# Designing a minibinder against a cyanobacterial UspA domain protein

The target, a UspA domain protein from Cyanobacteriota: MGYKKILVALDRSSNSDPIFEQALELCQQEAAELLLFHCIPIEHSISSYSNLYGEELTYFSQMIQQQLETEKKEVEHWLRECCEKAQEKGIKAQWDWKIGEAGRLICQMRDNWQADLLILGRRGRRGLTEMFLGSVSNYVVHHAPCSVLVVQGVIST

The starting binder, 64 residues long: MSLRERLRELGESFLLAEEVSEDGIRIFRLGPYLEVFFPPPPDLEEALENAEKYYRVFLRVRRR

Co-folded model of the target and the binder:
């Protein structure tokens, strides 16, 4: 029985991400549904451990909040564009994003949506040519109850 | 034909390594840039078939 529900975890990197293209091609071949997923790091939300107060705390919180709202809009726009590309190829595709720790969120989304394959990047365009998994990929392969495909990017063509 | 023989016939150019982690995770290294992890217990025949699909898809994408 072939895969029917594929979740791909995407980073915000330049176009032509091999991870995304791998997912599109596989979904077309298997007639699978696609979920495009992105994790915004928890560090991008307000996480002050400082006991600041007054105008300094207010300005800092507002600045972080503004940056996060801008990022949310950019992520939604980008995921929508990726989703439209998938749909243009005849793929039943949807998208989502969450704020948090990527490994745990990916596994949680897998469980909620019941993906039977996860596609991850090892280092994407920022990764090294080294053979070691990143912390996110390592977490997912040891916690997900489904197959995990890790695509290692090449920094240069 | 045994699984090992099938792996050999299909994997001369795509299956660089196969191993099992202490947790029972089956790990296939497919060419220079792909790794596939199958949770235990794997159906090894299904795992091989899926690994071949991933590798062929990767080659097709890379050629673009």
């Amino acid at each position: 029985m072939g895969y029917k529900k594929i979740l791909v975890a995407l980073d915000r990197s330049s176009n032509s991400d091999p991870i995304f293209e791998q997912a599109l091609e596989l979904c077309q071949q298997e007639a699978a549904e696609l979920l495009l997923f992105h994790c915004i790091p928890i560090e991008h939300s307000i996480s002050s451990y400082s006991n600041l107060y007054g105008e300094e705390l207010t300005y800092f919180s507002q600045m972080i909040q503004q940056q996060l709202e801008t990022e949310k809009k950019e992520v939604e726009h980008w995921l929508r564009e990726c989703c439209e590309k998938a749909q243009e190829k005849g793929i039943k595709a949807q998208w989502d994003w969450k704020i948090g720790e990527a490994g745990r969120l990916i596994c949680q989304m897998r469980d909620n949506w019941q993906a039977d394959l996860l596609i991850l990047g090892r280092r994407g365009r920022r990764g090294l040519t080294e053979m070691f998994l990143g912390s996110v990929s390592n977490y997912v392969v040891h916690h997900a109850p489904c197959s995990v495909l890790v695509v290692q990017g090449v920094i240069s063509t | 034909m045994s699984l090992r023989e099938r792996l050999r016939e299909l994997g001369e150019s795509f299956l660089l390594a196969e191993e099992v982690s202490e947790d029972g995770i089956r790990i296939f290294r497919l060419g220079p840039y792909l790794e596939v992890f199958f949770p235990p217990p794997p159906d090894l025949e299904e795992a091989l078939e899926n690994a071949e699909k991933y590798y062929r898809v990767f080659l097709r994408v890379r050629r673009r």

The site combines a strand edge with a neighboring helix. The binder's third strand pairs with the target backbone at V148 and V150, while its second helix lies against target Y3, Q22, E25 and L26. All structures and binding effects described here come from a structure prediction model, not from laboratory measurement.

## The paired strand and its surroundings

The first candidate combines F37->Q, P39->D and K53->R. On the third strand, F37 rests against target L133, V141 and V150; loop residue P39 meets target P145 and C146; helical K53 forms a salt bridge with target E30. Predicted binding is much weaker. No reliable pose emerges, though polar side chains plausibly suit the nonpolar patch poorly.

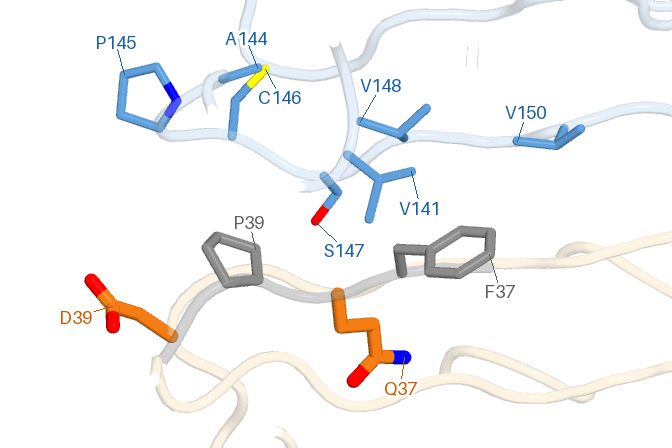
F37->Q and P39->D near target V141, P145 and V150, with old side chains gray, new ones orange and target residues blue. In every panel, a dashed line is a polar contact in that particular model; a bond that most other predictions lack is treated as absent in the text.

Next come E35->Y and F37->W. Both original residues pair with the target backbone, and E35 also forms a salt bridge with target R122. The modelled interface deteriorates. In a shifted pose, Y35 hydrogen-bonds to target Y3 and neither position keeps its pairing, perhaps because the larger rings do not fit together.

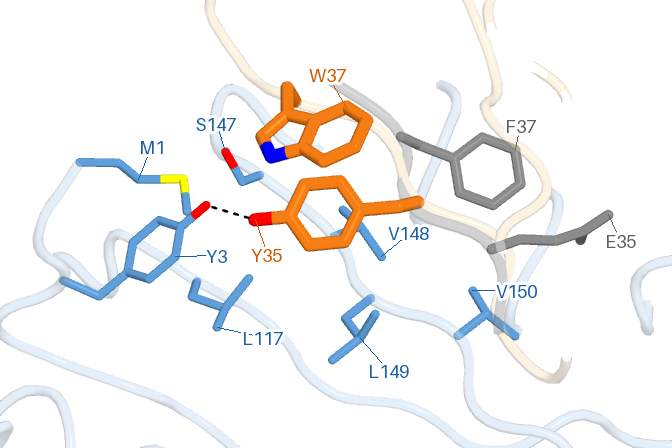
E35->Y and F37->W near target Y3, S147 and L149.

Another candidate carries L34->K, P39->D and R62->E. Strand residue L34 touches target V151, P39 meets target P145 and C146, and helical R62 grazes target Q152. It is a far poorer predicted binder, with no dependable pose. Placing charges at nonpolar contacts may be responsible.

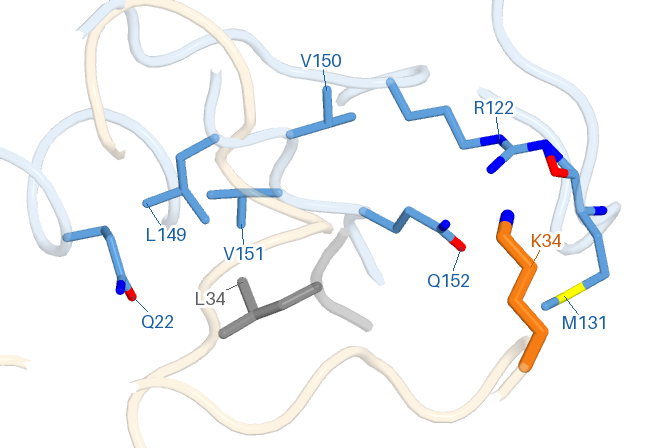
L34->K, overlaid on the earlier pose, near target L149 and V151.

Y33->I, N50->L and F58->T alter a loop residue paired with target Q152, a helical residue hydrogen-bonded to target Y3, and a helical ring against target Q22. The candidate is predicted to bind much more weakly. Its placement is too uncertain for contacts to explain why.

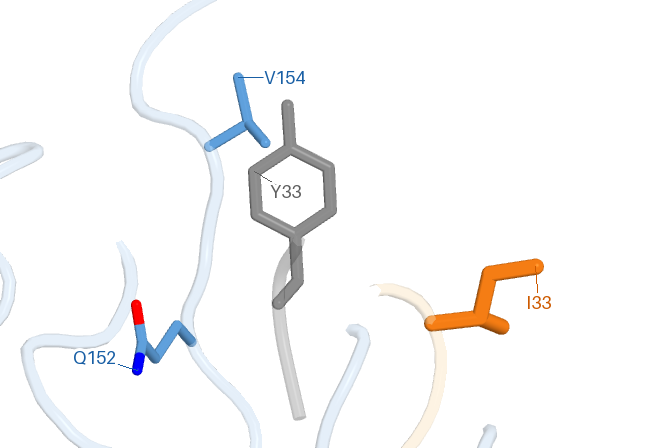
Y33->I, overlaid on the earlier pose, near target Q152 and V154.

## The helical face

Still on the starting design, Y54->F and V57->A change the second helix. Y54 nestles among target Y3, L26, L117 and L149, hydrogen-bonding to Y3, while V57 touches target E25 and L26. This candidate is predicted to bind more tightly and becomes the best design so far. F54 gives up the bond to Y3, but both positions keep their neighbors, suggesting that this largely nonpolar pocket does not need the hydroxyl.

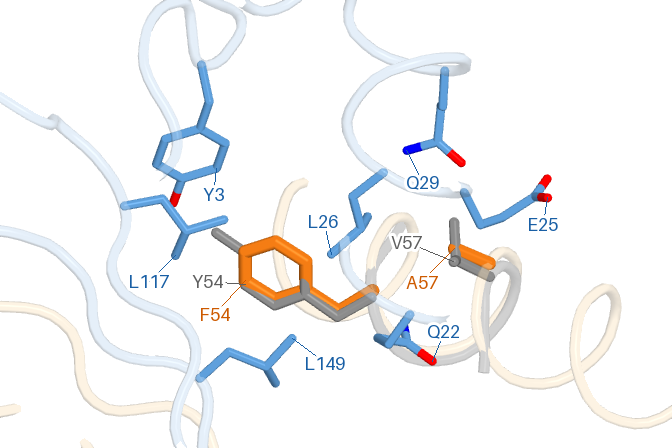
Y54->F and V57->A among target Y3, L26, L117 and L149.

R29->Q changes a second-strand residue that brushes target M131, and R60->Y a helical residue bonded to target E25 and Q29. The pair is predicted to be harmful. Binder Q29 settles against M131, but Y60 cannot form a salt bridge with E25, and binder R64 loses its own. That acid probably favors positive partners.

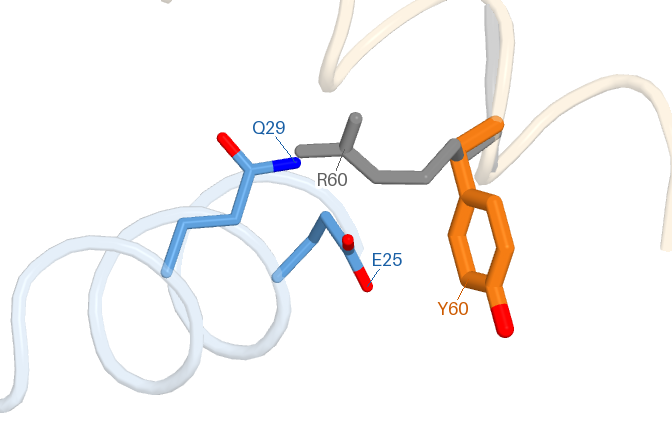
R60->Y beside target E25 and Q29.

F38->A and F58->H replace a strand ring lying against target S147 and a helical ring skimming target Q22. The modelled interface deteriorates sharply. H58 gains a hydrogen bond to Q22, but A38 scarcely reaches S147, so lost nonpolar bulk may outweigh the new bond.

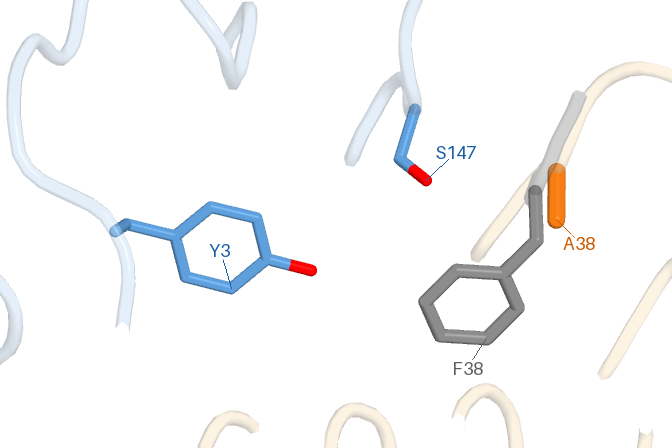
F38->A near target Y3 and S147.

The next candidate pairs K53->E with F58->H, changing the salt bridge to target E30 and the light contact with target Q22. Predicted binding is far weaker. E53 faces a like charge, making repulsion a likely contributor, although H58, still only brushing Q22, may share the blame.

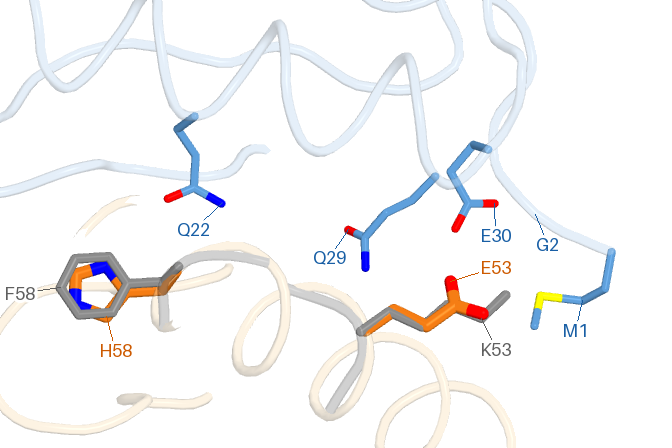
K53->E and F58->H near target E30 and Q22.

N50->H and F58->W act on the helix where N50 hydrogen-bonds to target Y3 and F58 grazes target Q22. The result is a better predicted binder, and both replacements are kept. H50 preserves the bond and also reaches target M1, while W58 remains in light contact. Broader coverage may help, but neither replacement is tested alone.

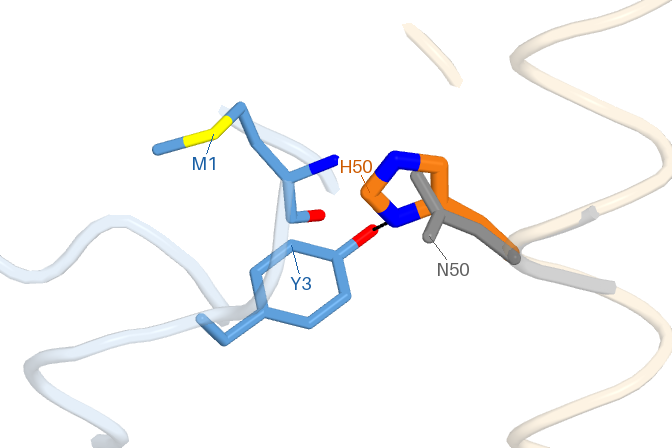
N50->H beside target M1 and Y3.

## The strand edge and the adjoining pocket

D23->E lengthens a loop residue just within reach of target H142, and E35->I replaces the strand residue bonded to target R122 and V150. This candidate is predicted to bind much more weakly. E23 meets H142 and I35 meets target L149, but the pose shifts. Lost backbone pairing with target V150 and Q152 is a likely cost.

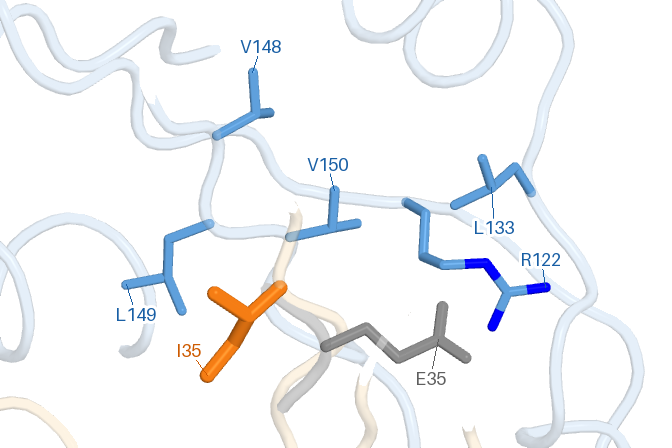
E35->I near target R122, L149 and V150.

K53->G, F54->W and A57->L all lie in the second helix. K53 contacts target Q29 and E30, F54 fills the pocket, and A57 touches target E25 and L26. Together they are predicted to be very harmful. G53 loses contact, W54 keeps its neighbors, and L57 adds target Q22. Glycine may loosen the helix, or the larger side chains may crowd it.

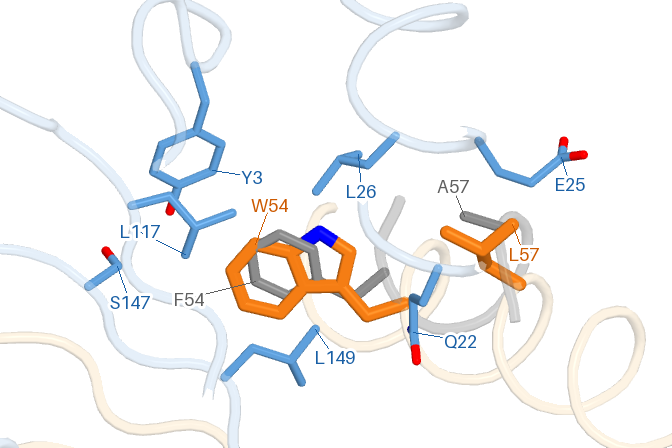
F54->W and A57->L among target Y3, Q22, L26 and L149.

In the following candidate, L10->K joins Y33->G and E35->I. L10, in the first helix, has no stable target contact; Y33 pairs with target Q152 and touches I155; E35 bonds to target R122 and V150. The modelled interface improves, and all three carry forward. G33 and I35 retain the backbone pairing, binder V36 gains target L149, and binder R29 bonds to the backbone of target E130, although the salt bridges to R122 and E30 disappear. Since I35 earlier accompanied a shifted pose, flexible G33 may help accommodate it.

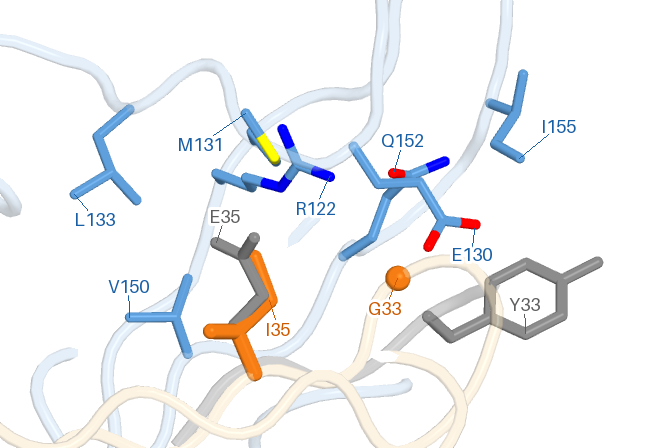
E35->I and Y33->G near target R122, V150 and Q152.

## The second strand and flanking loops

R29->I removes the side chain contacting target E130 and M131, while P32->K changes a loop residue without a lasting partner. The candidate is a much poorer predicted binder. K32 pairs with target Q152, but binder I29 and I25 lose their contacts, suggesting that arginine helps anchor the second strand.

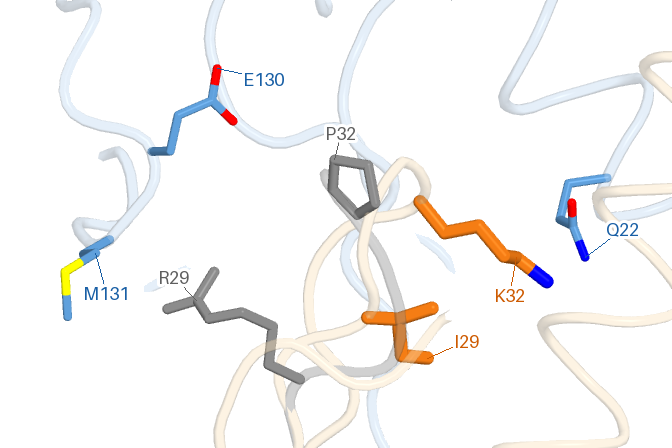
R29->I and P32->K near target Q22, E130 and M131.

E19->F, G33->E and A57->K change a first-strand residue grazing target M131, the glycine paired with target Q152, and the alanine against target L26. Predicted binding weakens greatly. K57 forms a salt bridge with target E30, E33 meets target L149 and V151, and F19 finds no partner. Binder L34 takes over from I35 in pairing with target V150, so the strand appears to slip out of register.

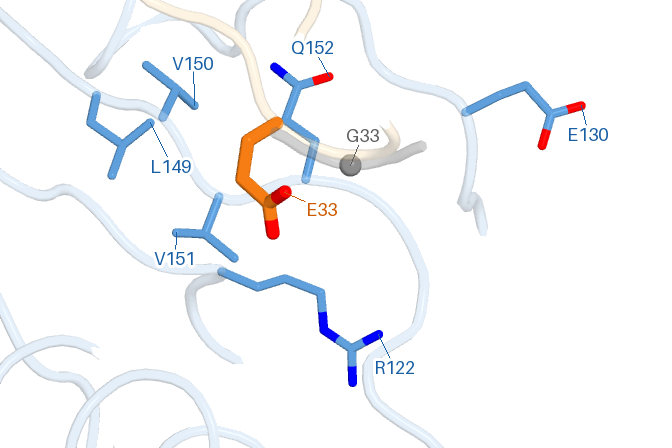
G33->E near target L149, V151 and Q152.

Next are I25->N, I35->V and W58->S. On the second strand, I25 lies against target V141 and H142; I35 pairs with target V150; W58 now rests on target Q22. The combination is predicted to be harmful. N25 hydrogen-bonds to the V141 backbone, V35 stays paired, and S58 hardly reaches Q22. Reduced nonpolar surface is a plausible cause.

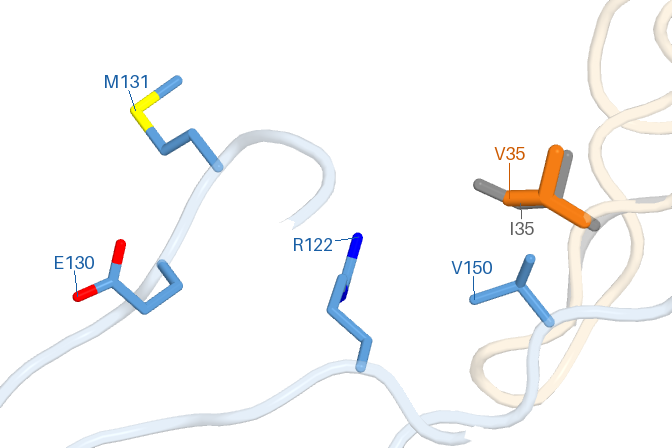
I35->V near target R122, M131 and V150.

D23->Y, I25->E and P39->I affect a faint contact with target H142, closer ones with target V141 and H142, and those with target P145 and C146, respectively. The modelled interface deteriorates severely. Y23 reaches H142 and I39 adds hydrogen bonding to target S147, but the new glutamate makes little contact. Charge may be ill suited beside V141.

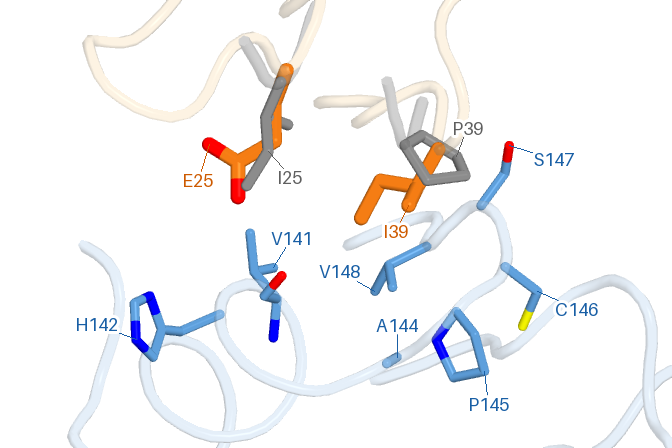
P39->I and I25->E near target V141, H142, P145 and S147.

F14->D and D23->E both fall in loops, where F14 has no persistent target contact and D23 skims target H142. This candidate is predicted to bind more weakly. Neither new residue gains a contact, while binder I25 loses H142 and binder R29 loses its bond to target E130. Contacts at the replaced positions do not explain this.

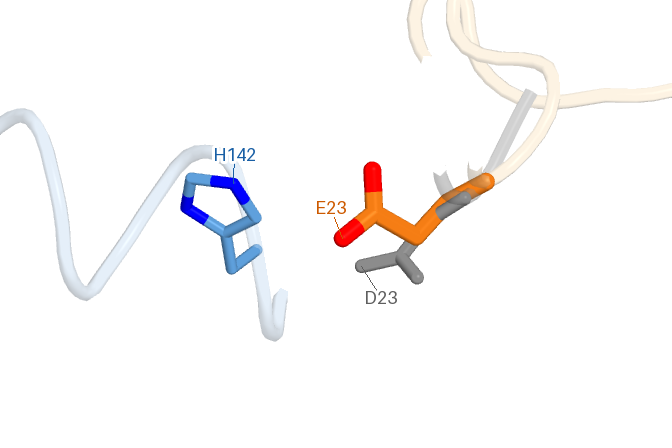
D23->E beside target H142.

## The whole interface

The best design overall carries L10->K, Y33->G, E35->I, N50->H, Y54->F, V57->A and F58->W. It has a confidently modelled interface and is predicted to bind far more tightly than the start.

Its sequence: MSLRERLREKGESFLLAEEVSEDGIRIFRLGPGLIVFFPPPPDLEEALEHAEKFYRAWLRVRRR

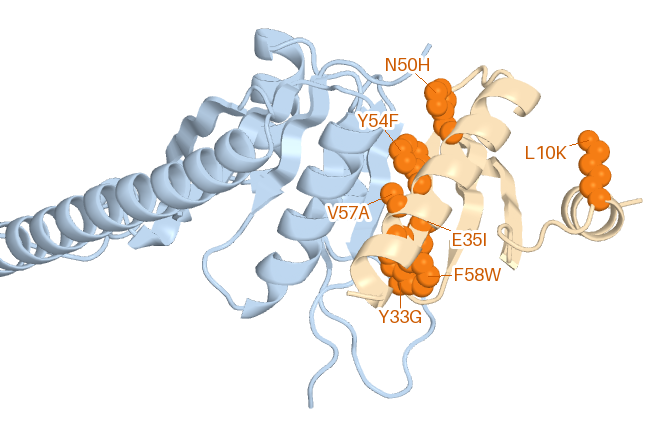
The final complex, with the target pale blue, the binder pale orange and side chains that differ from the start as orange spheres.

The predictions favor a binder whose positions 33, 35 and 37 pair in register with target Q152, V150 and V148. Glycine at 33 with isoleucine at 35 suits that arrangement. Around it, nonpolar binder residues I25, L34, F37, F38 and P39 cover the target, while R29 reaches the backbone of target E130.

On the binder's helix, they favor phenylalanine at 54 in the nonpolar pocket, a small residue at 57, histidine at 50, a large aromatic at 58, and arginines at 60 and 64 facing target E25. They disfavor polar or charged groups at the nonpolar contacts, an acid facing target E30, and changes that shift the strand. Because every candidate combines replacements, these preferences for individual positions remain inferences.